# A nanobody against a Pseudomonas FimD/PapC C-terminal domain

The starting design was a 124-residue nanobody (VHH) modelled against a FimD/PapC C-terminal domain-containing protein from an unclassified Pseudomonas, sitting mainly on the target's strands through CDR2 and CDR3. All structures and effects described here came from computation rather than experiment.

Target sequence: MPRRGAVVKASFAASRSEKALLNVRLKDGKQPPFGTPITNEKGASAGVVGQAGQVLLSVGEGKVYQMKWGEKAEQSCRIELDVSKALLVDGYRVADAVCK

Starting nanobody: QVQLQQSGGGLVQAGGSLRLSCAASGRTSSTLSIGWFRQAPGKEREFVGGIWRGIRLTTYADSVRGRFTISRDDAKATVYLQMNSLKPEDTAVYYCATSRGGIVTFSPEEMDIWGQGTQVTVSS

The predicted pose of the binder on its target:
Amino acid sequence: MPRRGAVVKASFAASRSEKALLNVRLKDGKQPPFGTPITNEKGASAGVVGQAGQVLLSVGEGKVYQMKWGEKAEQSCRIELDVSKALLVDGYRVADAVCK
Amino acid sequence: QVQLQQSGGGLVQAGGSLRLSCAASGRTSSTLSIGWFRQAPGKEREFVGGIWRGIRLTTYADSVRGRFTISRDDAKATVYLQMNSLKPEDTAVYYCATSRGGIVTFSPEEMDIWGQGTQVTVSS
């Protein structure tokens, strides 16, 4: 049985769209900054970086997500992930991801 | 380079318990997602259960759910597989594994770093 209360608190009956819980690292292995917005390929908001690099991601049709936390080139990166291949745990797809 | 060193294992009677350990060493500066797998003689390696990095969320194969529990001690960089209510069908070589790029599927093909394996034998 999946554990309740990890970083996901919104597991009650309102979940109608596919969600993914990602554990995101930057390419150097460090955690992305807390509060970093994540956008999908259409530029729409798909989530925000939480504690320890965790993200509750709203899954769209595309496989590419953008993170940006500053104006410098090294303060942005992309996640490429097919979340449909990730394990389904307690209604969420769960996976590790690297943002490059 | 990350290395996984396994310990525990051995012979135990059906109904008994055993705890396996998987200690990470090398140049890791963070916790790793760890999968546990097993391979019985003449069978393919199969997923047993796993734990994701950064959180303590776990998942288990149906055949072991409710009997096996995975836990983590971050200070020791060690993941444990607690096996209770063991059955002769649990007899296998057990492996822990990870992928340096992270784990998406917990399939054996995804894993690029494997522990050395630990024999578990459950007698009736």
């Amino acid at each position: 049985m999946p554990r309740r209360g990890a970083v996901v608190k919104a597991s009650f009956a309102a979940s109608r769209s596919e969600k993914a819980l990602l554990n995101v690292r930057l390419k150097d292995g460090k955690q992305p900054p807390f509060g970093t917005p994540i956008t999908n390929e259409k530029g729409a908001s798909a989530g925000v970086v939480g504690q320890a690099g965790q993200v509750l991601l709203s899954v769209g049709e595309g496989k590419v997500y953008q993170m940006k936390w500053g104006e410098k080139a090294e303060q942005s990166c992309r996640i490429e992930l097919d979340v449909s291949k990730a394990l389904l745990v307690d209604g969420y797809r769960v996976a590790d991801a690297v943002c490059k | 380079q990350v290395q996984l060193q396994q310990s525990g294992g051995g012979l135990v009677q059906a109904g008994g318990s055993l705890r396996l350990s998987c200690a990470a060493s090398g140049r890791t500066s963070s916790t790793l997602s760890i999968g546990w797998f097993r391979q019985a003689p003449g069978k393919e390696r199969e997923f047993v259960g796993g734990i994701w990095r950064g959180i303590r969320l776990t998942t288990y194969a149906d055949s072991v759910r409710g009997r096996f529990t995975i836990s983590r001690d971050d200070a020791k960089a060690t993941v444990y597989l607690q096996m209770n209510s063991l059955k002769p069908e649990d007899t296998a070589v057990y492996y822990c594994a990870t992928s340096r790029g992270g784990i998406v599927t917990f399939s054996p093909e995804e894993m690029d770093i494997w522990g050395q394996g630990t024999q578990v034998t459950v007698s009736s």

Numbering runs sequentially along each chain, without an antibody scheme. The binder's W52, L57, V104 and F106 covered a hydrophobic patch made of target L81, A86, L87, V89, V94 and A95, while binder I55 lay against target L21 and Q54. On the polar side, the binder's S33 and I103 backbone hydrogen bonded to target D96, and its R53 formed a salt bridge with that aspartate.

Each round made one or two substitutions in the template, meaning the best design up to that point.

## CDR3 and the edge near target R25

Round 1 tried F106M, which on this prediction would make binding stronger. Methionine packed against target L87 just as phenylalanine had. Elsewhere, the binder's V104 gained a backbone-to-backbone hydrogen bond with L87 and its T28 met target G29, while its R53 lost both the D96 salt bridge and a close approach to the positive target R25. The flexible methionine may have let CDR3 settle against L87. This variant became the template.

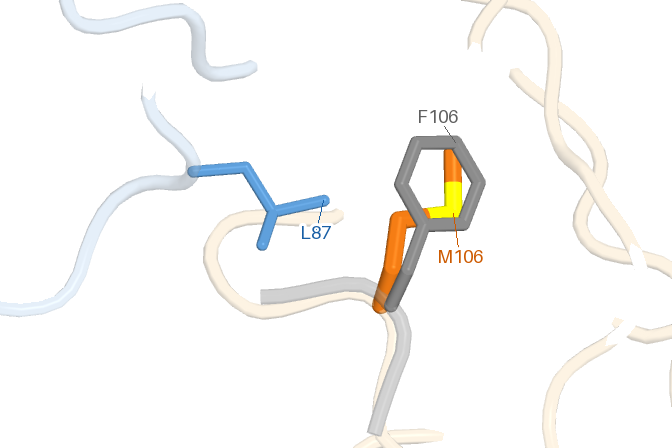
F106M beside target L87, with the old side chain gray, the new one orange and target residues blue. Throughout, dashed lines are the polar contacts of just the one model drawn; the text counts only contacts that most of the models share.

Carrying T31P+R100E in round 2, the binder was predicted to bind worse than the template. T31 had only grazed target N23, R25 and G29, and proline kept no steady contact. Binder R100 had brushed target V98, whereas E100 made a backbone hydrogen bond to target R25. An acid near that arginine sounds attractive, but no salt bridge appeared, and binder I103 lost one of its hydrogen bonds to target D96. Either substitution could have been responsible.

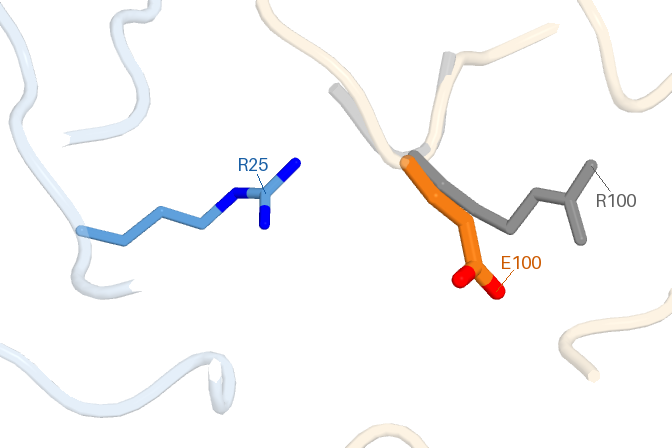
R100E near target R25, with the old binder laid onto the new pose.

For G101S+G102T in round 3, computed binding was far lower. Both glycines had lightly touched target V98, with G102 also near D96, and the variant could not be placed with confidence. Glycine permits tight turns and close approaches, so the added side chains may have disturbed this stretch of CDR3.

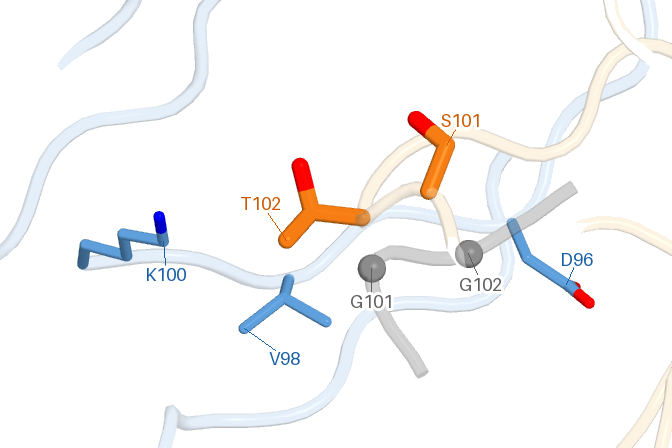
G101S+G102T with target D96, V98 and K100.

## Around target D96

Round 4 brought W52H+I103N, best thought of as a large predicted downgrade to binding. W52 had covered target L87, V94 and A95, and I103 had held target D96 through its backbone. No reliable binding pose emerged. Histidine offers much less hydrophobic surface than tryptophan, and asparagine might have altered the loop's shape, but their effects could not be separated.

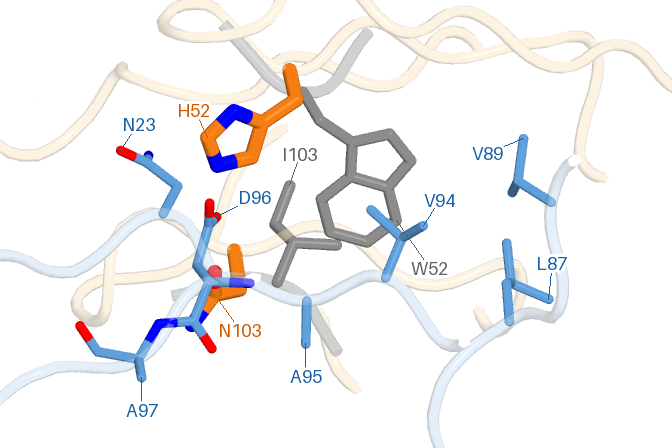
W52H+I103N laid onto the earlier design's pose, with target residues including L87, V94, A95 and D96.

With G102I alone in round 5, the binder was expected to attach far less firmly. The glycine had sat just within reach of target D96 and V98, and isoleucine left the complex without a dependable pose. A position with little contact can still have little room, and a bulky, beta-branched side chain probably did not fit here.

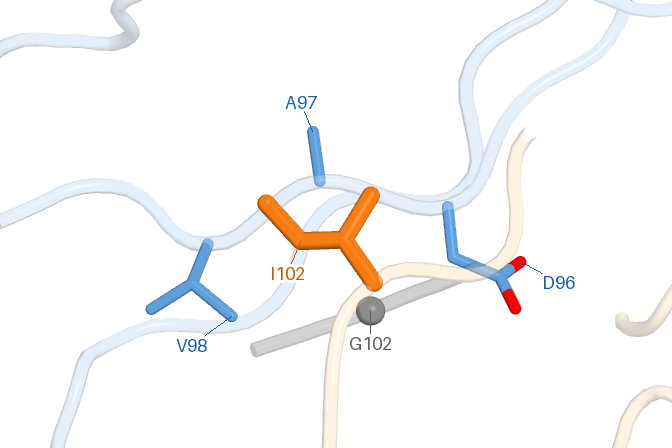
G102I with target D96, A97 and V98.

S33H, in round 6, would make binding much weaker according to the prediction. Serine had hydrogen bonded to target D96, and the histidine variant found no convincing placement. Histidine can also donate a hydrogen bond, so the likelier problem was the size and geometry of its ring in a spot that suited a short hydroxyl.

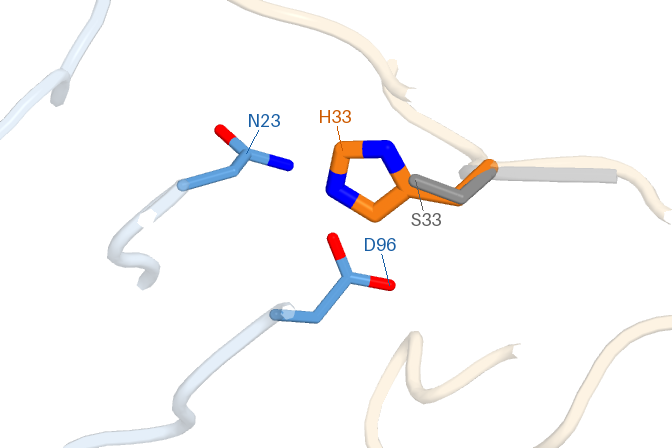
S33H laid onto the earlier design's pose, near target N23 and D96.

## The hydrophobic patch and its rim

Carrying W52Y+T105R in round 7, the binder was modelled as binding far worse than the template. Tyrosine still packed against target L87, V94 and A95, and arginine lay against target K85 as threonine had. Binder I103 lost a hydrogen bond to target D96, but the contacts hardly explained so large a drop. A smaller ring and a positive charge beside a lysine were both plausible costs.

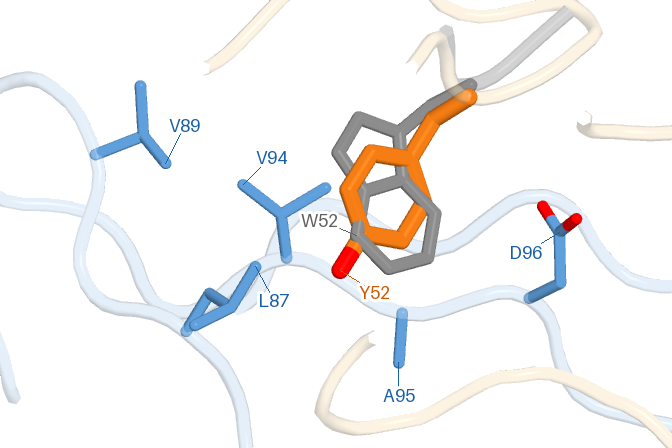
W52Y with target L87, V89, V94, A95 and D96.

For L57A+V104T in round 8, predicted binding fell sharply. L57 had packed against target V89 and V94, which alanine scarcely reached. Threonine at 104 kept target A86 and A95 and added a hydrogen bond to the D96 backbone, but gave up valine's packing on L81 and K85 and its backbone bond with L87. The new polar contact apparently could not repay the losses at two hydrophobic positions.

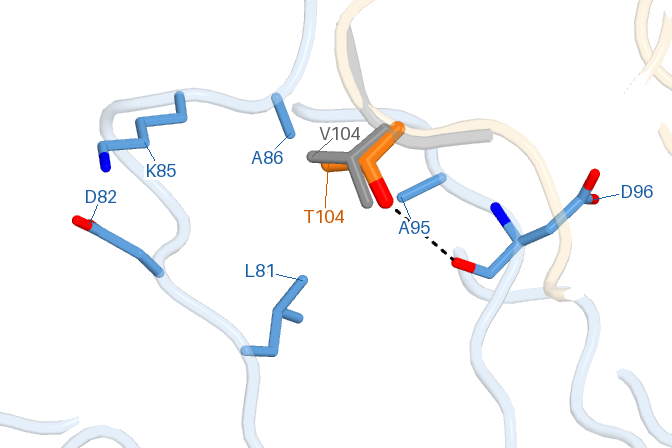
V104T with target L81, D82, K85, A86, A95 and D96.

Round 9 introduced I55S+G102A, which the prediction made an upgrade to binding. Isoleucine had packed against target L21 and N23, while serine only skimmed target Q54. Alanine at 102 added a light touch on target A97 to those on D96 and V98. Binder R53 gained packing and a backbone hydrogen bond with target N23, and binder S99 gained a backbone hydrogen bond to target R25.

Against that, the binder lost the T28 contact with target G29, the G54 hydrogen bond to target Q54 and one I103 bond to target D96. The benefit may have come from a small reseating of the loops, and neither substitution could be credited alone. Both went into the new template.

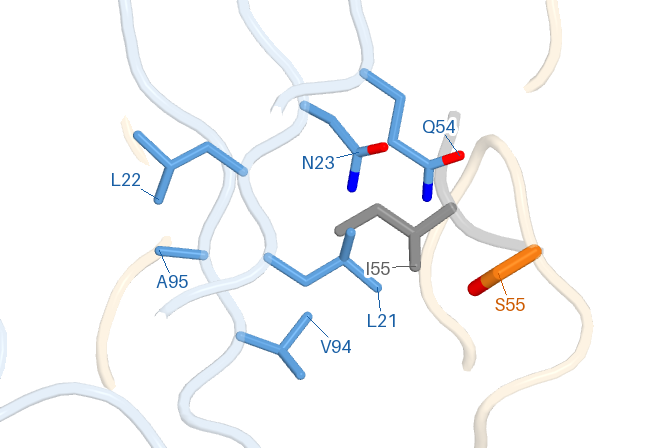
I55S with target L21, L22, N23, Q54, V94 and A95.

With L57F in round 10, the binder was predicted to attach less firmly. Leucine had been packing against target V89, and phenylalanine reached L21 and V94 as well. The extra contacts did not explain the decline, though a rigid ring may have fitted this edge less comfortably than leucine.

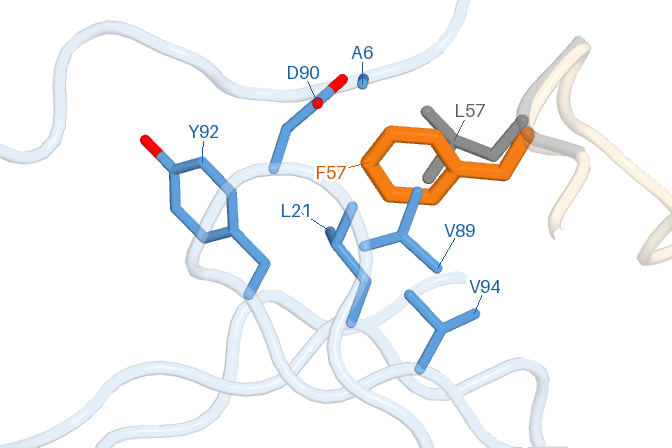
L57F among target residues including L21, V89, D90 and V94.

Round 11 tested V104N+T105S, which on this prediction would weaken binding greatly. Valine had packed against target L81, K85 and A86 and bonded to the L87 backbone, with T105 also resting on K85. The variant's position on the target was uncertain. Both substitutions removed nonpolar surface, and an amide in valine's pocket seemed the greater liability, although it was not tested alone.

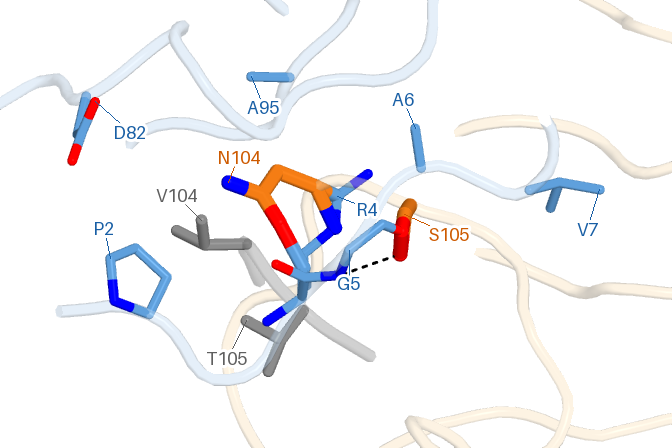
V104N+T105S with target residues including R4, A6, V7, D82 and A95.

Carrying L57V+S99Y in round 12, the binder was expected to bind much worse than the template. L57 had contacted target V89, and S99 had a backbone hydrogen bond to target R25. No trustworthy pose remained. Valine may have been too short, or tyrosine too large for the base of CDR3.

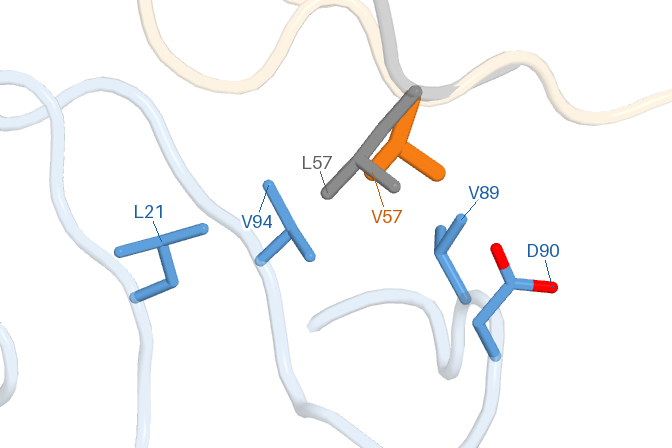
L57V laid onto the earlier design's pose, with target L21, V89, D90 and V94.

For L57D+G101K in round 13, modelled binding was far lower. The template's L57 packing on target V89 and its G101 backbone bond to target R25 gave way to an unresolved pose. Aspartate would put a charge on a hydrophobic surface near target D90, and lysine would add a positive charge near R25, so either could have hurt.

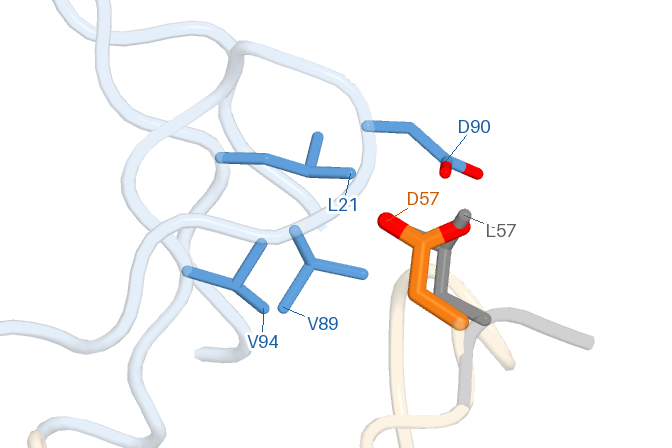
L57D laid onto the earlier design's pose, with target L21, V89, D90 and V94.

Round 14 paired W52L+V104M, which amounted to a large predicted downgrade. W52 had spanned target L87, V94, A95 and D96, and V104 had nestled against L81, K85 and A86. Although both replacements were hydrophobic, the variant could not be placed reliably. This suggested that at least one of the two sites needed a particular shape as well as a nonpolar side chain.

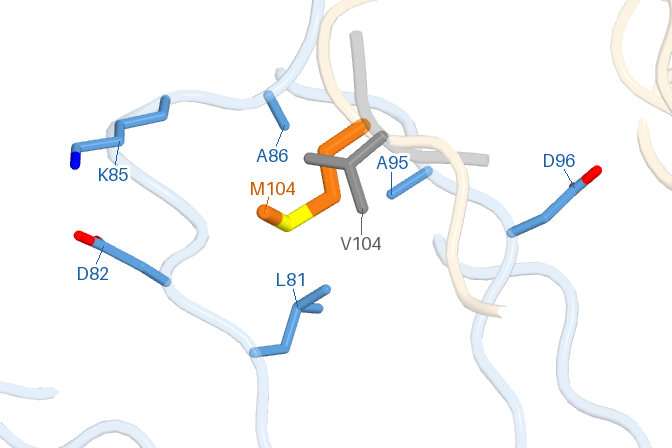
V104M with target L81, D82, K85, A86, A95 and D96.

## The face around target N23 and R25

With G101A in round 15, the binder was computed to attach far less firmly. Glycine's backbone had hydrogen bonded to target R25, and one added methyl group was enough to leave the pose in doubt. The loop may have depended on backbone angles that come easily to glycine and poorly to alanine.

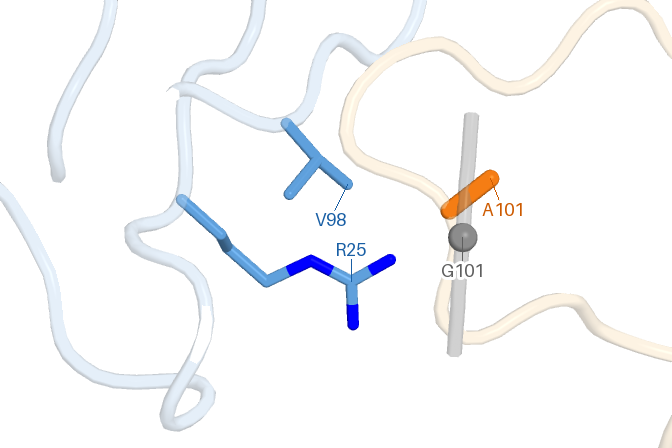
G101A laid onto the earlier design's pose, near target R25 and V98.

G101N+T105K, in round 16, would make binding weaker on this prediction. N101 kept glycine's backbone bond to target R25, and K105 lay against target K85 as threonine had. Binder W52 lost its packing on target L87, while binder R53 gained packing on target D96.

Because the larger asparagine kept a pose where alanine had not, size alone could not explain position 101. Asparagine adopts glycine-like backbone angles more readily than most residues, which may be why. The decline could have come from either substitution, including the lysine placed next to a like charge.

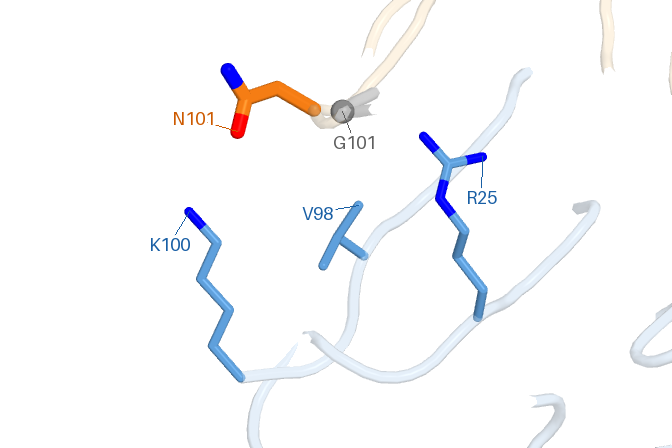
G101N with target R25, V98 and K100.

Carrying S33N+R53K in round 17, the binder was predicted to bind far worse than the template. S33 had hydrogen bonded to target D96, while R53 had packed against target N23 and R25 and bonded to N23 through its backbone. The variant had no credible pose. Asparagine may have crowded position 33, as histidine seemed to, and lysine keeps arginine's charge without its flat guanidinium group.

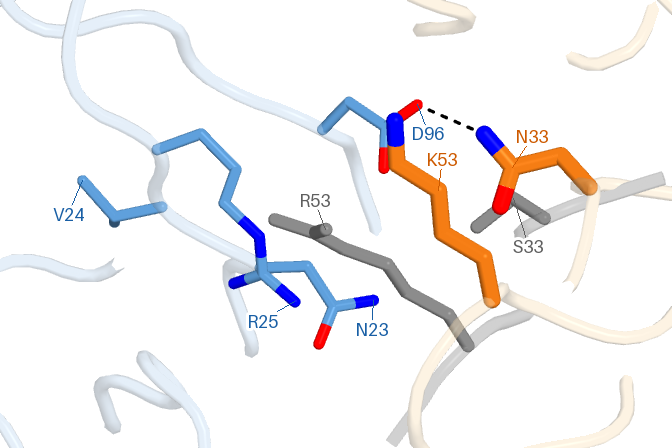
S33N+R53K with target N23, V24, R25 and D96.

For S55F+M106F in round 18, predicted binding was higher. Where serine had only skimmed target Q54, phenylalanine packed against L21, L22, N23, Q54 and V94. Position 106 returned to its original phenylalanine and still rested on target L87. The broad new packing at 55 was the likelier source of the gain, though the pair was only tested together. Both substitutions were kept.

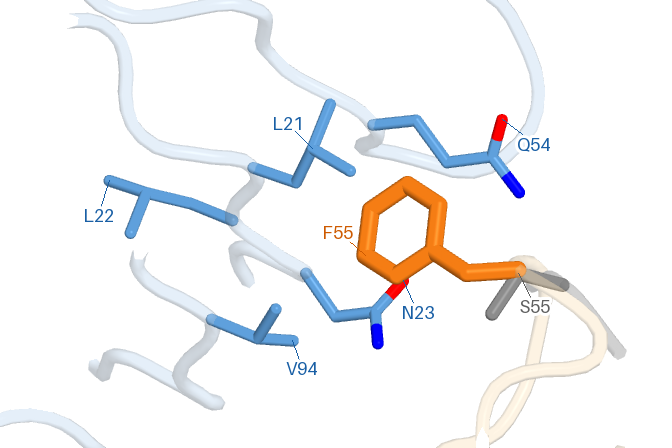
S55F with target L21, L22, N23, Q54 and V94.

## The resulting complex

The round 18 design was the best overall, with a confidently modelled interface and predicted binding far better than the start. It differed from the starting nanobody only by I55F+G102A.

Final nanobody: QVQLQQSGGGLVQAGGSLRLSCAASGRTSSTLSIGWFRQAPGKEREFVGGIWRGFRLTTYADSVRGRFTISRDDAKATVYLQMNSLKPEDTAVYYCATSRGAIVTFSPEEMDIWGQGTQVTVSS

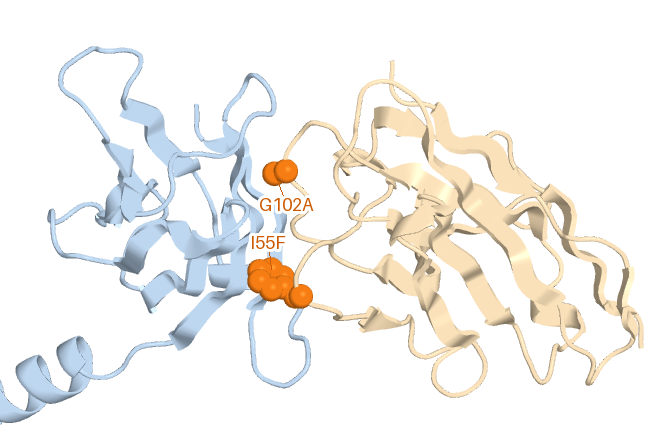
The whole final complex, with the target pale blue, the binder pale orange and the side chains that differ from the start as orange spheres.

## What this target wants from a binder

The predictions favored well-fitted hydrophobic side chains across the target's nonpolar patch: binder W52 on L87, V89, V94 and A95, binder L57 on V89, and binder V104 against L81, K85 and A86. Every variant that changed one of these did worse, although only L57F was tested alone. Binder position 55 had room for an aromatic ring reaching target L21 through N23, and either methionine or phenylalanine at 106 could cover target L87.

On the polar side, the favored designs kept a small hydroxyl at binder position 33 for target D96 and arginine at 53 against target N23. Much of the remaining hydrogen bonding used the CDR3 backbone, with binder residues 99 to 101 holding target R25, I103 pairing with target D96 and V104 with target L87. That loop did best with glycine at 101, alanine or glycine at 102, and threonine at 105.

The predictions argued against bulk at binder positions 33 and 102 and against replacing G101. Less certainly, since these changes came in pairs, they also disfavored polar side chains at 52, 57 or 104 and a positive charge at 105 beside target K85.